Q: How does a small helical binder hold on to a site where greasy loop residues lie among lysines and arginines? The target is a thioredoxin-dependent peroxiredoxin.

Target sequence: MDLKIGDPAPDFSLQDETGKLRQLSKFKGKKVALYFYPKDNTRGCTSQACSFRDGYQQLQENGITVLGISYDSPESHRQFKEKHHLPFTLLSAEDKQVAKTYGAYGGLLWFLMPKRYTYLIDENGIVIEILKKVNVDRQAEEVLGVFKKNDSE

Starting binder: GPDLSKLSPKRAREFKKELDEEMSVFVYEMDRLFKAGDDKGEKRAEFEFLRLYMKLVDRFFNQ

Backbone model:
Amino acid sequence: MDLKIGDPAPDFSLQDETGKLRQLSKFKGKKVALYFYPKDNTRGCTSQACSFRDGYQQLQENGITVLGISYDSPESHRQFKEKHHLPFTLLSAEDKQVAKTYGAYGGLLWFLMPKRYTYLIDENGIVIEILKKVNVDRQAEEVLGVFKKNDSE
Amino acid sequence: GPDLSKLSPKRAREFKKELDEEMSVFVYEMDRLFKAGDDKGEKRAEFEFLRLYMKLVDRFFNQ
Repeated sequence: MDLKIGDPAPDFSLQDETGKLRQLSKFKGKKVALYFYPKDNTRGCTSQACSFRDGYQQLQENGITVLGISYDSPESHRQFKEKHHLPFTLLSAEDKQVAKTYGAYGGLLWFLMPKRYTYLIDENGIVIEILKKVNVDRQAEEVLGVFKKNDSE
Repeated sequence: GPDLSKLSPKRAREFKKELDEEMSVFVYEMDRLFKAGDDKGEKRAEFEFLRLYMKLVDRFFNQ
């Protein structure tokens, strides 16, 4: 069964860029933008990460935590963060299971990279939006807009 | 992915470098095709990259 709006976000524990395990359920109480991306240091993925970096203060002011996930290793993530001064956590899903569980998995190249999907998760750990067609240049704005709309409803 | 321990350290670095370069080109192309709404182009690009990947693996591990 595919993950849907209104479902609890499936929990996981993945290594961040420092090798530390980060568990999604420990972010309850915060809004989470969980974004899957194909590969570190590619143009679209860099633009997407830089959009989140550039909007980071506004996201934080609205209680939004950003978590990026790719199949890249923790060391690759560390270098990617340093190169572009990314202030948020990058998680390594090298075994690909989390991407399968979320549905950010498929196509002919499923074994090399996840789909570019973003899951927006509220303070209670509930998925409130799934963005499958993201604007990599303005993704912080897209995410902020969704959470602000959700808050006013 | 393939078992990199079957390669010398130098060859493993070469394989990784070539794969990273090809994956970067592919992701760029897929992002462009996606933005243009070119579904057929996306499918063609996936098949072409899979073919390129298989040739790369063959060249490093079977030749």

A: It has to cover nonpolar surface while accommodating the charges nearby. Binder helix 1 runs past target K39, R43, M113 and R116, while helix 2 meets target L108, L109, F111 and L112. All structures and binding outcomes here are predictions from modelling, not measurements.

Q: The first candidate changes the binder by Y28→F and F34→V. Y28 hydrogen-bonds to target R43, and F34 rests on target K133. What happens?

A: Predicted binding is improved, and this becomes the baseline. F28 still lies against R43, V34 has no steady contact, and binder E46 gains a salt bridge to target K115. The hydroxyl seems dispensable, though neither change can take sole credit.

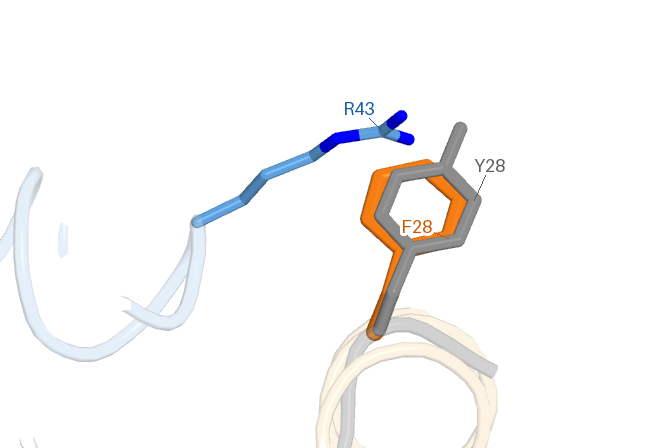
Y28→F beside target R43, with the old side chain gray, the new one orange and target residues blue. The close-ups each come from a single predicted structure, whose polar contacts are dashed; the discussion ignores those that don't recur across predictions.

Q: What about E46→L with L50→F in helix 2? E46 pairs with target K115, and L50 touches target L108, L109 and F111.

A: Predicted affinity falls sharply, and the binder has no reliable placement. Either the lost acid or the added bulk could be responsible.

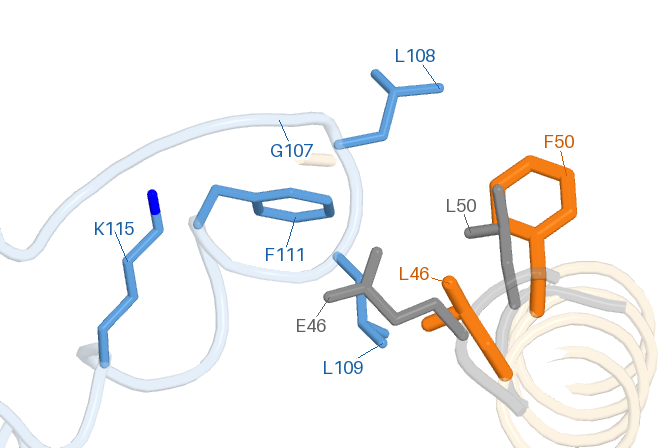
E46→L and L50→F near target L108, L109, F111 and K115.

Q: Binder D20 and D31 form salt bridges with target K39 and R116, respectively. How do D20→Q and D31→K fare?

A: The modelled interface deteriorates badly, leaving no trustworthy pose. Removing both acids and putting a positive charge near R116 probably spoils the charge match.

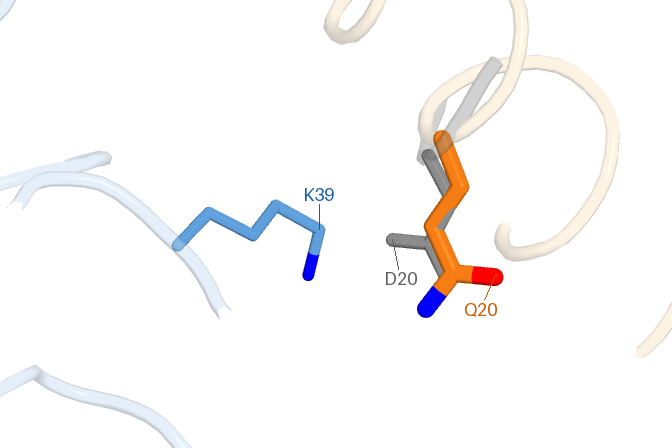
D20→Q near target K39, with the variant laid onto the earlier design's pose.

Q: Binder S24 only grazes target T42, and V25 has no lasting contact. What do S24→D and V25→D do?

A: Computed binding goes up, and both are carried forward. Each aspartate forms a salt bridge with target R43, and D24 also touches T42 and hydrogen-bonds to the R43 backbone. The acids likely supply partners that this arginine lacked.

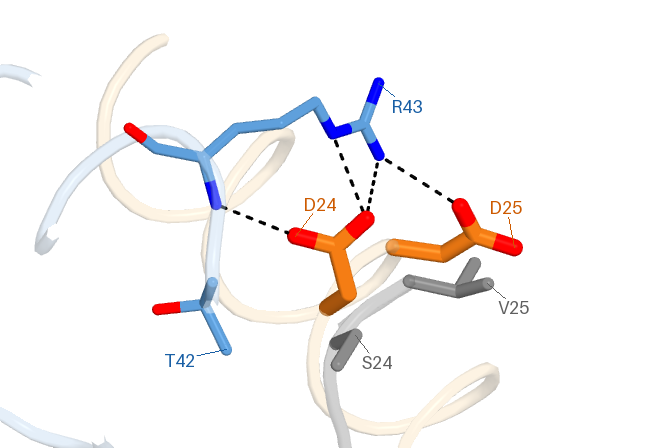
S24→D and V25→D beside target T42 and R43.

Q: And D25→Q with V34→R? D25 pairs with target R43, and V34 now touches target K133.

A: This candidate is expected to reduce affinity. Q25 holds R43 only by a hydrogen bond, R34 brings positive charge close to target R116, and the bridge from binder E46 to K115 disappears. Weaker attraction and added repulsion may both contribute.

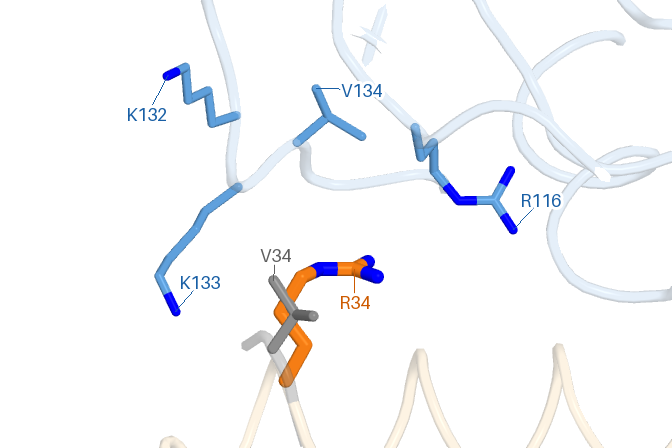
V34→R among target R116, K132, K133 and V134.

Q: Binder M23 lies against target K39 and M113, and L50 against F111. What comes of M23→R with L50→F?

A: Predicted binding is essentially unchanged, so the baseline stays. R23 hydrogen-bonds to the backbone of target L112 but sits near the like-charged K39, which loses its bridge to binder D20. F50 reaches target L108 and L109 as well as F111. Gains and losses may cancel.

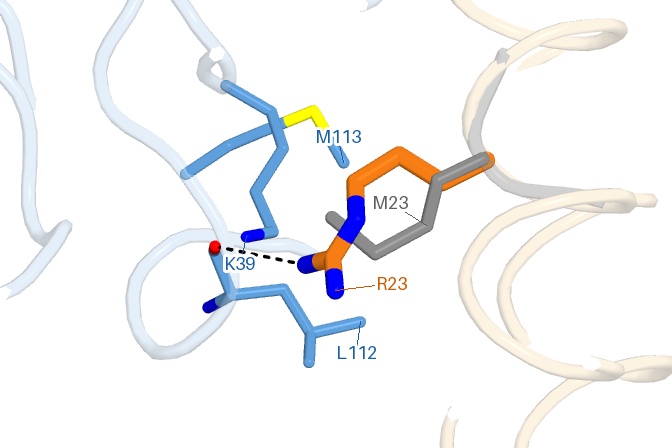
M23→R near target K39, L112 and M113.

Q: Suppose L50→F comes with Y53→Q instead. L50 touches target F111, and Y53 covers F111 and L112.

A: Computed binding goes down steeply. Q53 keeps only F111, F50 touches only L109, and binder F26, F47 and F49 lose leucine contacts. Since F50 is tolerated alongside R23, the likelier cause is losing the ring at 53, which suits this greasy patch.

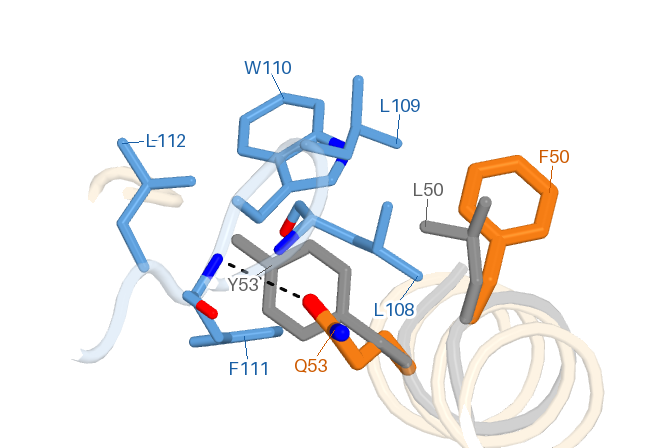
Y53→Q and L50→F against the target stretch from L108 to L112.

Q: How about M23→I and D24→Q? M23 contacts target K39 and M113, while D24 touches T42 and grips R43.

A: Predicted affinity falls. I23 keeps the methionine's partners, but Q24 retains only T42, and binder D25 also loses its bridge to R43. That points toward the missing acid, without clearing the isoleucine.

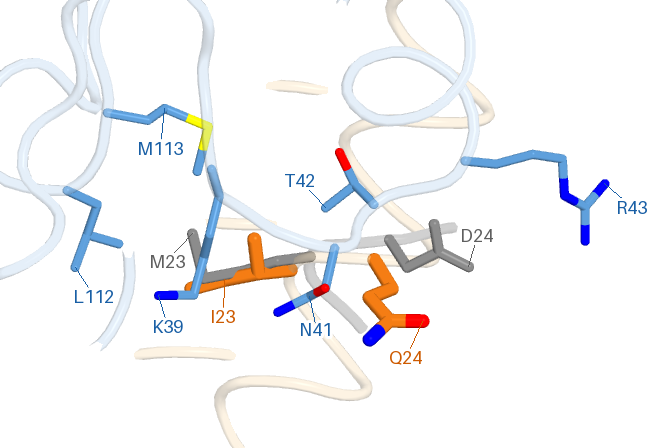
M23→I and D24→Q near target K39, T42, R43 and M113.

Q: Binder F47 rests on target L108, and L50 on F111. What follows from F47→I with L50→F?

A: Computed binding holds about level, and neither change is kept. I47 still meets L108, and F50 spans L108, L109 and F111. Position 47 apparently can do without a ring here, and broader contact at 50 brings no evident gain.

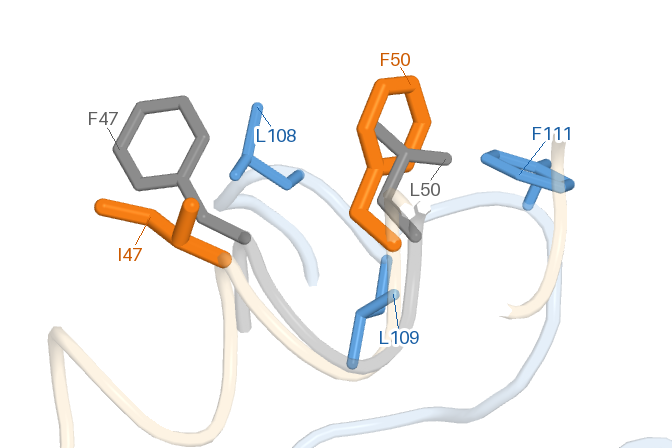
F47→I and L50→F beside target L108, L109 and F111.

Q: Next come F26→M and E46→L. F26 touches target L109 and M113, while E46 touches L108 and pairs with K115.

A: Predicted binding is greatly reduced. M26 keeps the same partners, and L46 contacts L108 and L109 but cannot pair with K115. Binder L50 also loses F111. Both candidates carrying L46 fare badly, suggesting that this position prefers a polar or acidic group despite its greasy neighbors.

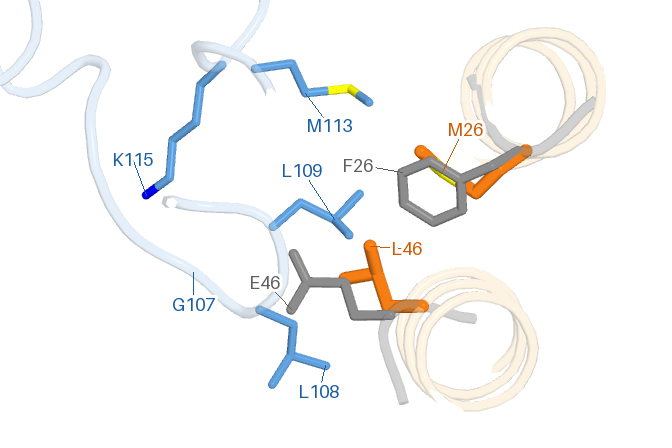
F26→M and E46→L near target L108, L109, M113 and K115.

Q: Binder D24 and D25 both pair with target R43. What is the effect of D24→L and D25→E?

A: Predicted affinity drops a long way, with no dependable pose to inspect. Position 25 stays acidic, so suspicion falls on L24, which can neither pair with the arginine nor hydrogen-bond to its backbone through the side chain.

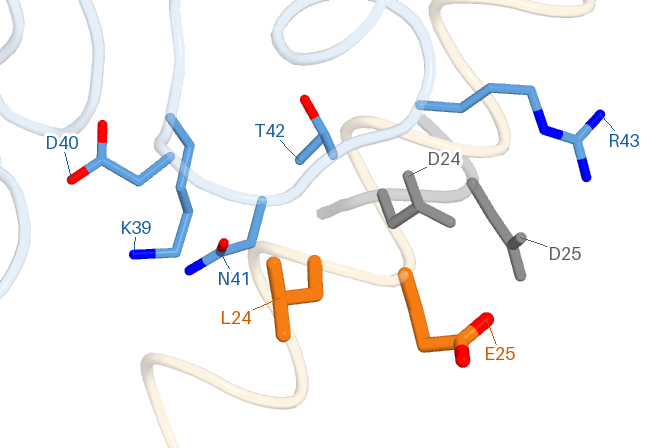
D24→L and D25→E by the target stretch from K39 to R43.

Q: What of F26→Y with K35→L? F26 lies on target L109 and M113, and K35 by now just brushes target N135.

A: The modelled interface improves, making this the baseline. Y26 keeps both partners, and L35 settles against N135. Removing a positive charge near a basic surface may help, while the contacts show no specific role for the new hydroxyl.

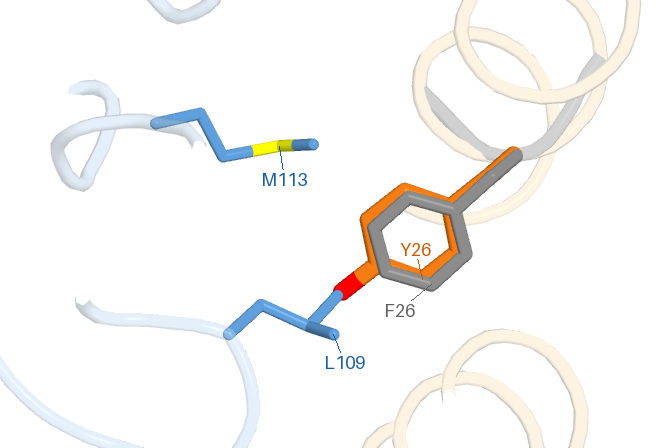
F26→Y against target L109 and M113.

Q: Then D31→V and L35→Y? D31 pairs with target R116, and L35 touches N135.

A: Computed binding goes down. V31 contacts target V136 instead of R116, while Y35 stays on N135. A small nonpolar contact is probably a poor trade for the salt bridge, though the tyrosine may share the blame.

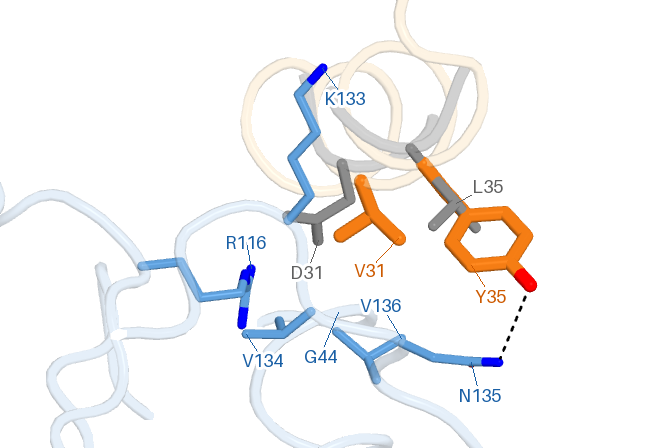
D31→V and L35→Y near target R116, N135 and V136.

Q: Binder V27 touches target P38, and L50 currently meets L108, L109 and F111. How do V27→I and L50→Y do?

A: Together they are expected to enhance affinity, and both join the baseline. I27 reaches target T42 and M113 as well as P38, plausibly filling the space better, while Y50 keeps the leucine's partners. The gain comes even though binder E46 loses its bridge to K115.

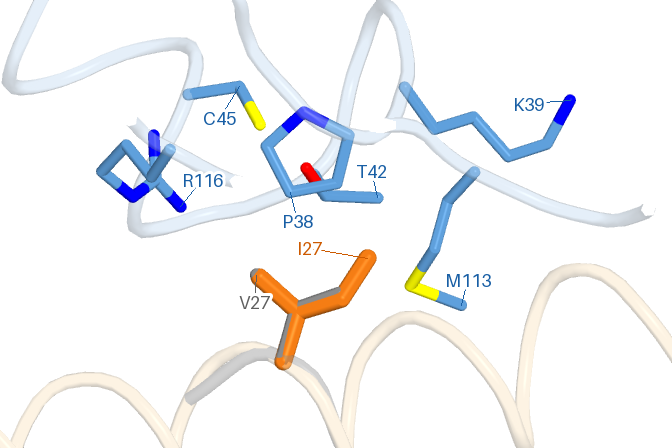
V27→I among target P38, T42 and M113.

Q: What about F28→Y with E46→D? F28 lies against target R43, while E46 touches L108 and L109 and hydrogen-bonds to the L108 backbone.

A: Predicted affinity stays much the same, so the baseline stands. Y28 still lies against R43, and D46 keeps the backbone bond while touching target G107 and L108. Either acid seems able to supply that bond, which a leucine side chain cannot.

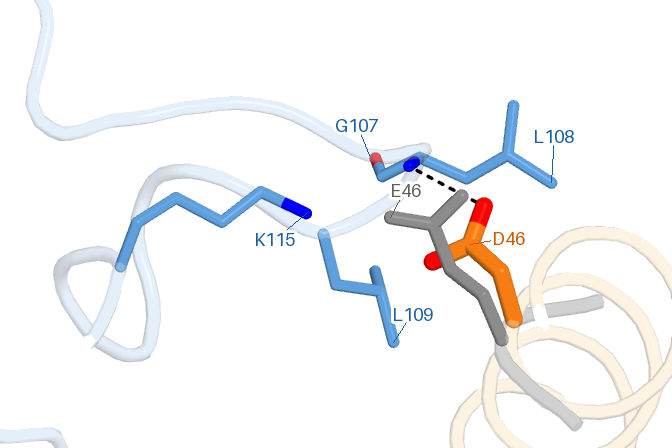
E46→D beside target G107, L108 and L109.

Q: And D24→T with Y53→F? D24 holds target T42 and R43, and Y53 covers F111 and L112.

A: Predicted binding is severely reduced. F53 keeps the tyrosine's partners, but T24 touches only T42, and binder D25 again loses R43. As with Q24, removing this acid seems to undo its neighbor's pairing too, though a role for the lost hydroxyl at 53 remains possible.

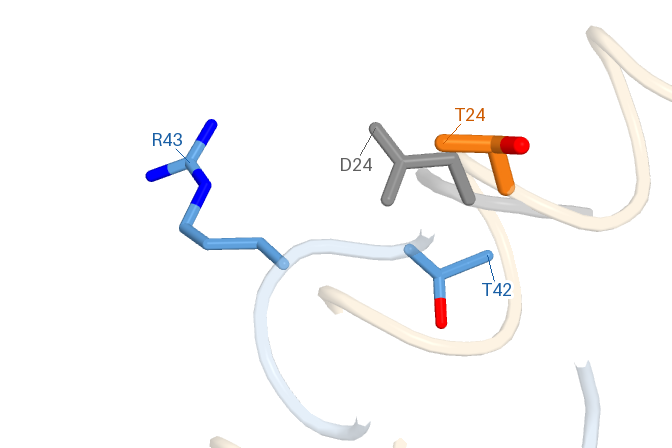
D24→T beside target T42 and R43.

Q: Binder D31 pairs with target R116, and V34 touches K133. What results from D31→E and V34→D?

A: The modelled interface deteriorates markedly. D34 forms a salt bridge with K133, but E31 leaves R116 for target G44 and V136. Charge alone seems insufficient at 31, where the shorter aspartate may fit better, although D34 could also be costly.

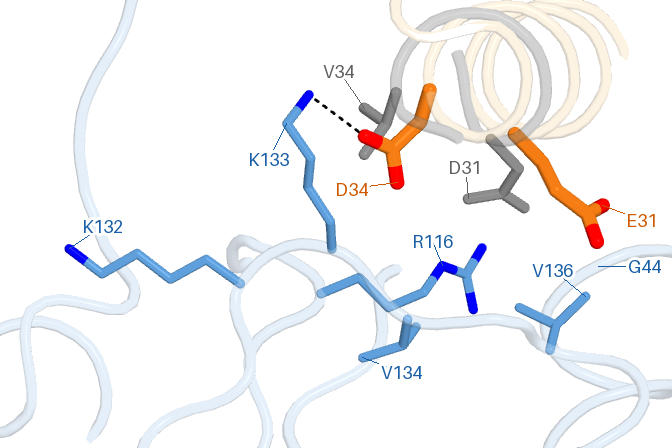
D31→E and V34→D near target G44, R116, K133 and V136.

Q: Which design comes out best overall?

A: The one carrying S24→D, V25→D, F26→Y, V27→I, Y28→F, F34→V, K35→L and L50→Y. Its predicted binding is far better than the start's, and its interface is modelled with confidence.

Final binder: GPDLSKLSPKRAREFKKELDEEMDDYIFEMDRLVLAGDDKGEKRAEFEFYRLYMKLVDRFFNQ

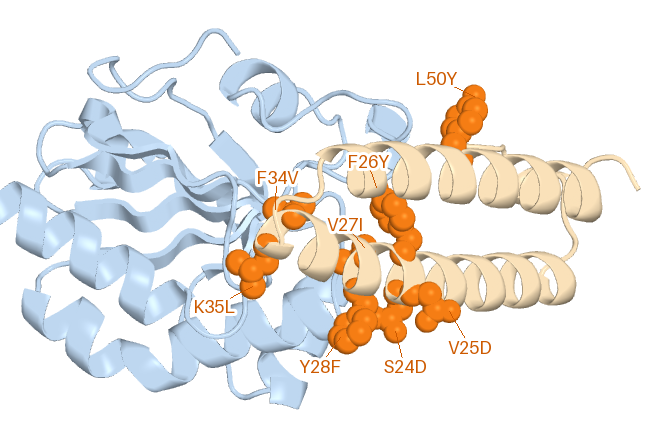
The final complex, with the target pale blue, the binder pale orange and side chains that differ from the start as orange spheres.

Q: So what does this target want from a binder?

A: The predictions favor acids placed precisely along helix 1: D24 and D25 at target R43, D31 at R116 and, less certainly, D20 at K39. Between them, binder M23, Y26 and I27 gather around target M113, with I27 also reaching P38 and T42. A ring at 28 lies against R43, and nonpolar V34 and L35 meet target K133 and N135.

On helix 2, they favor hydrophobic side chains at 47, 49 and 50 and a ring at 53, covering target L108, L109, F111 and L112, plus an acid at 46 that can hydrogen-bond to the L108 backbone.

They argue against replacing D24 or D31, even with glutamate at 31, and against leucine at 46, glutamine at 53 or added positive charge near R116. Because the changes come in pairs, these preferences are inferences, firmest where a pattern recurs, as at binder positions 24, 31 and 46.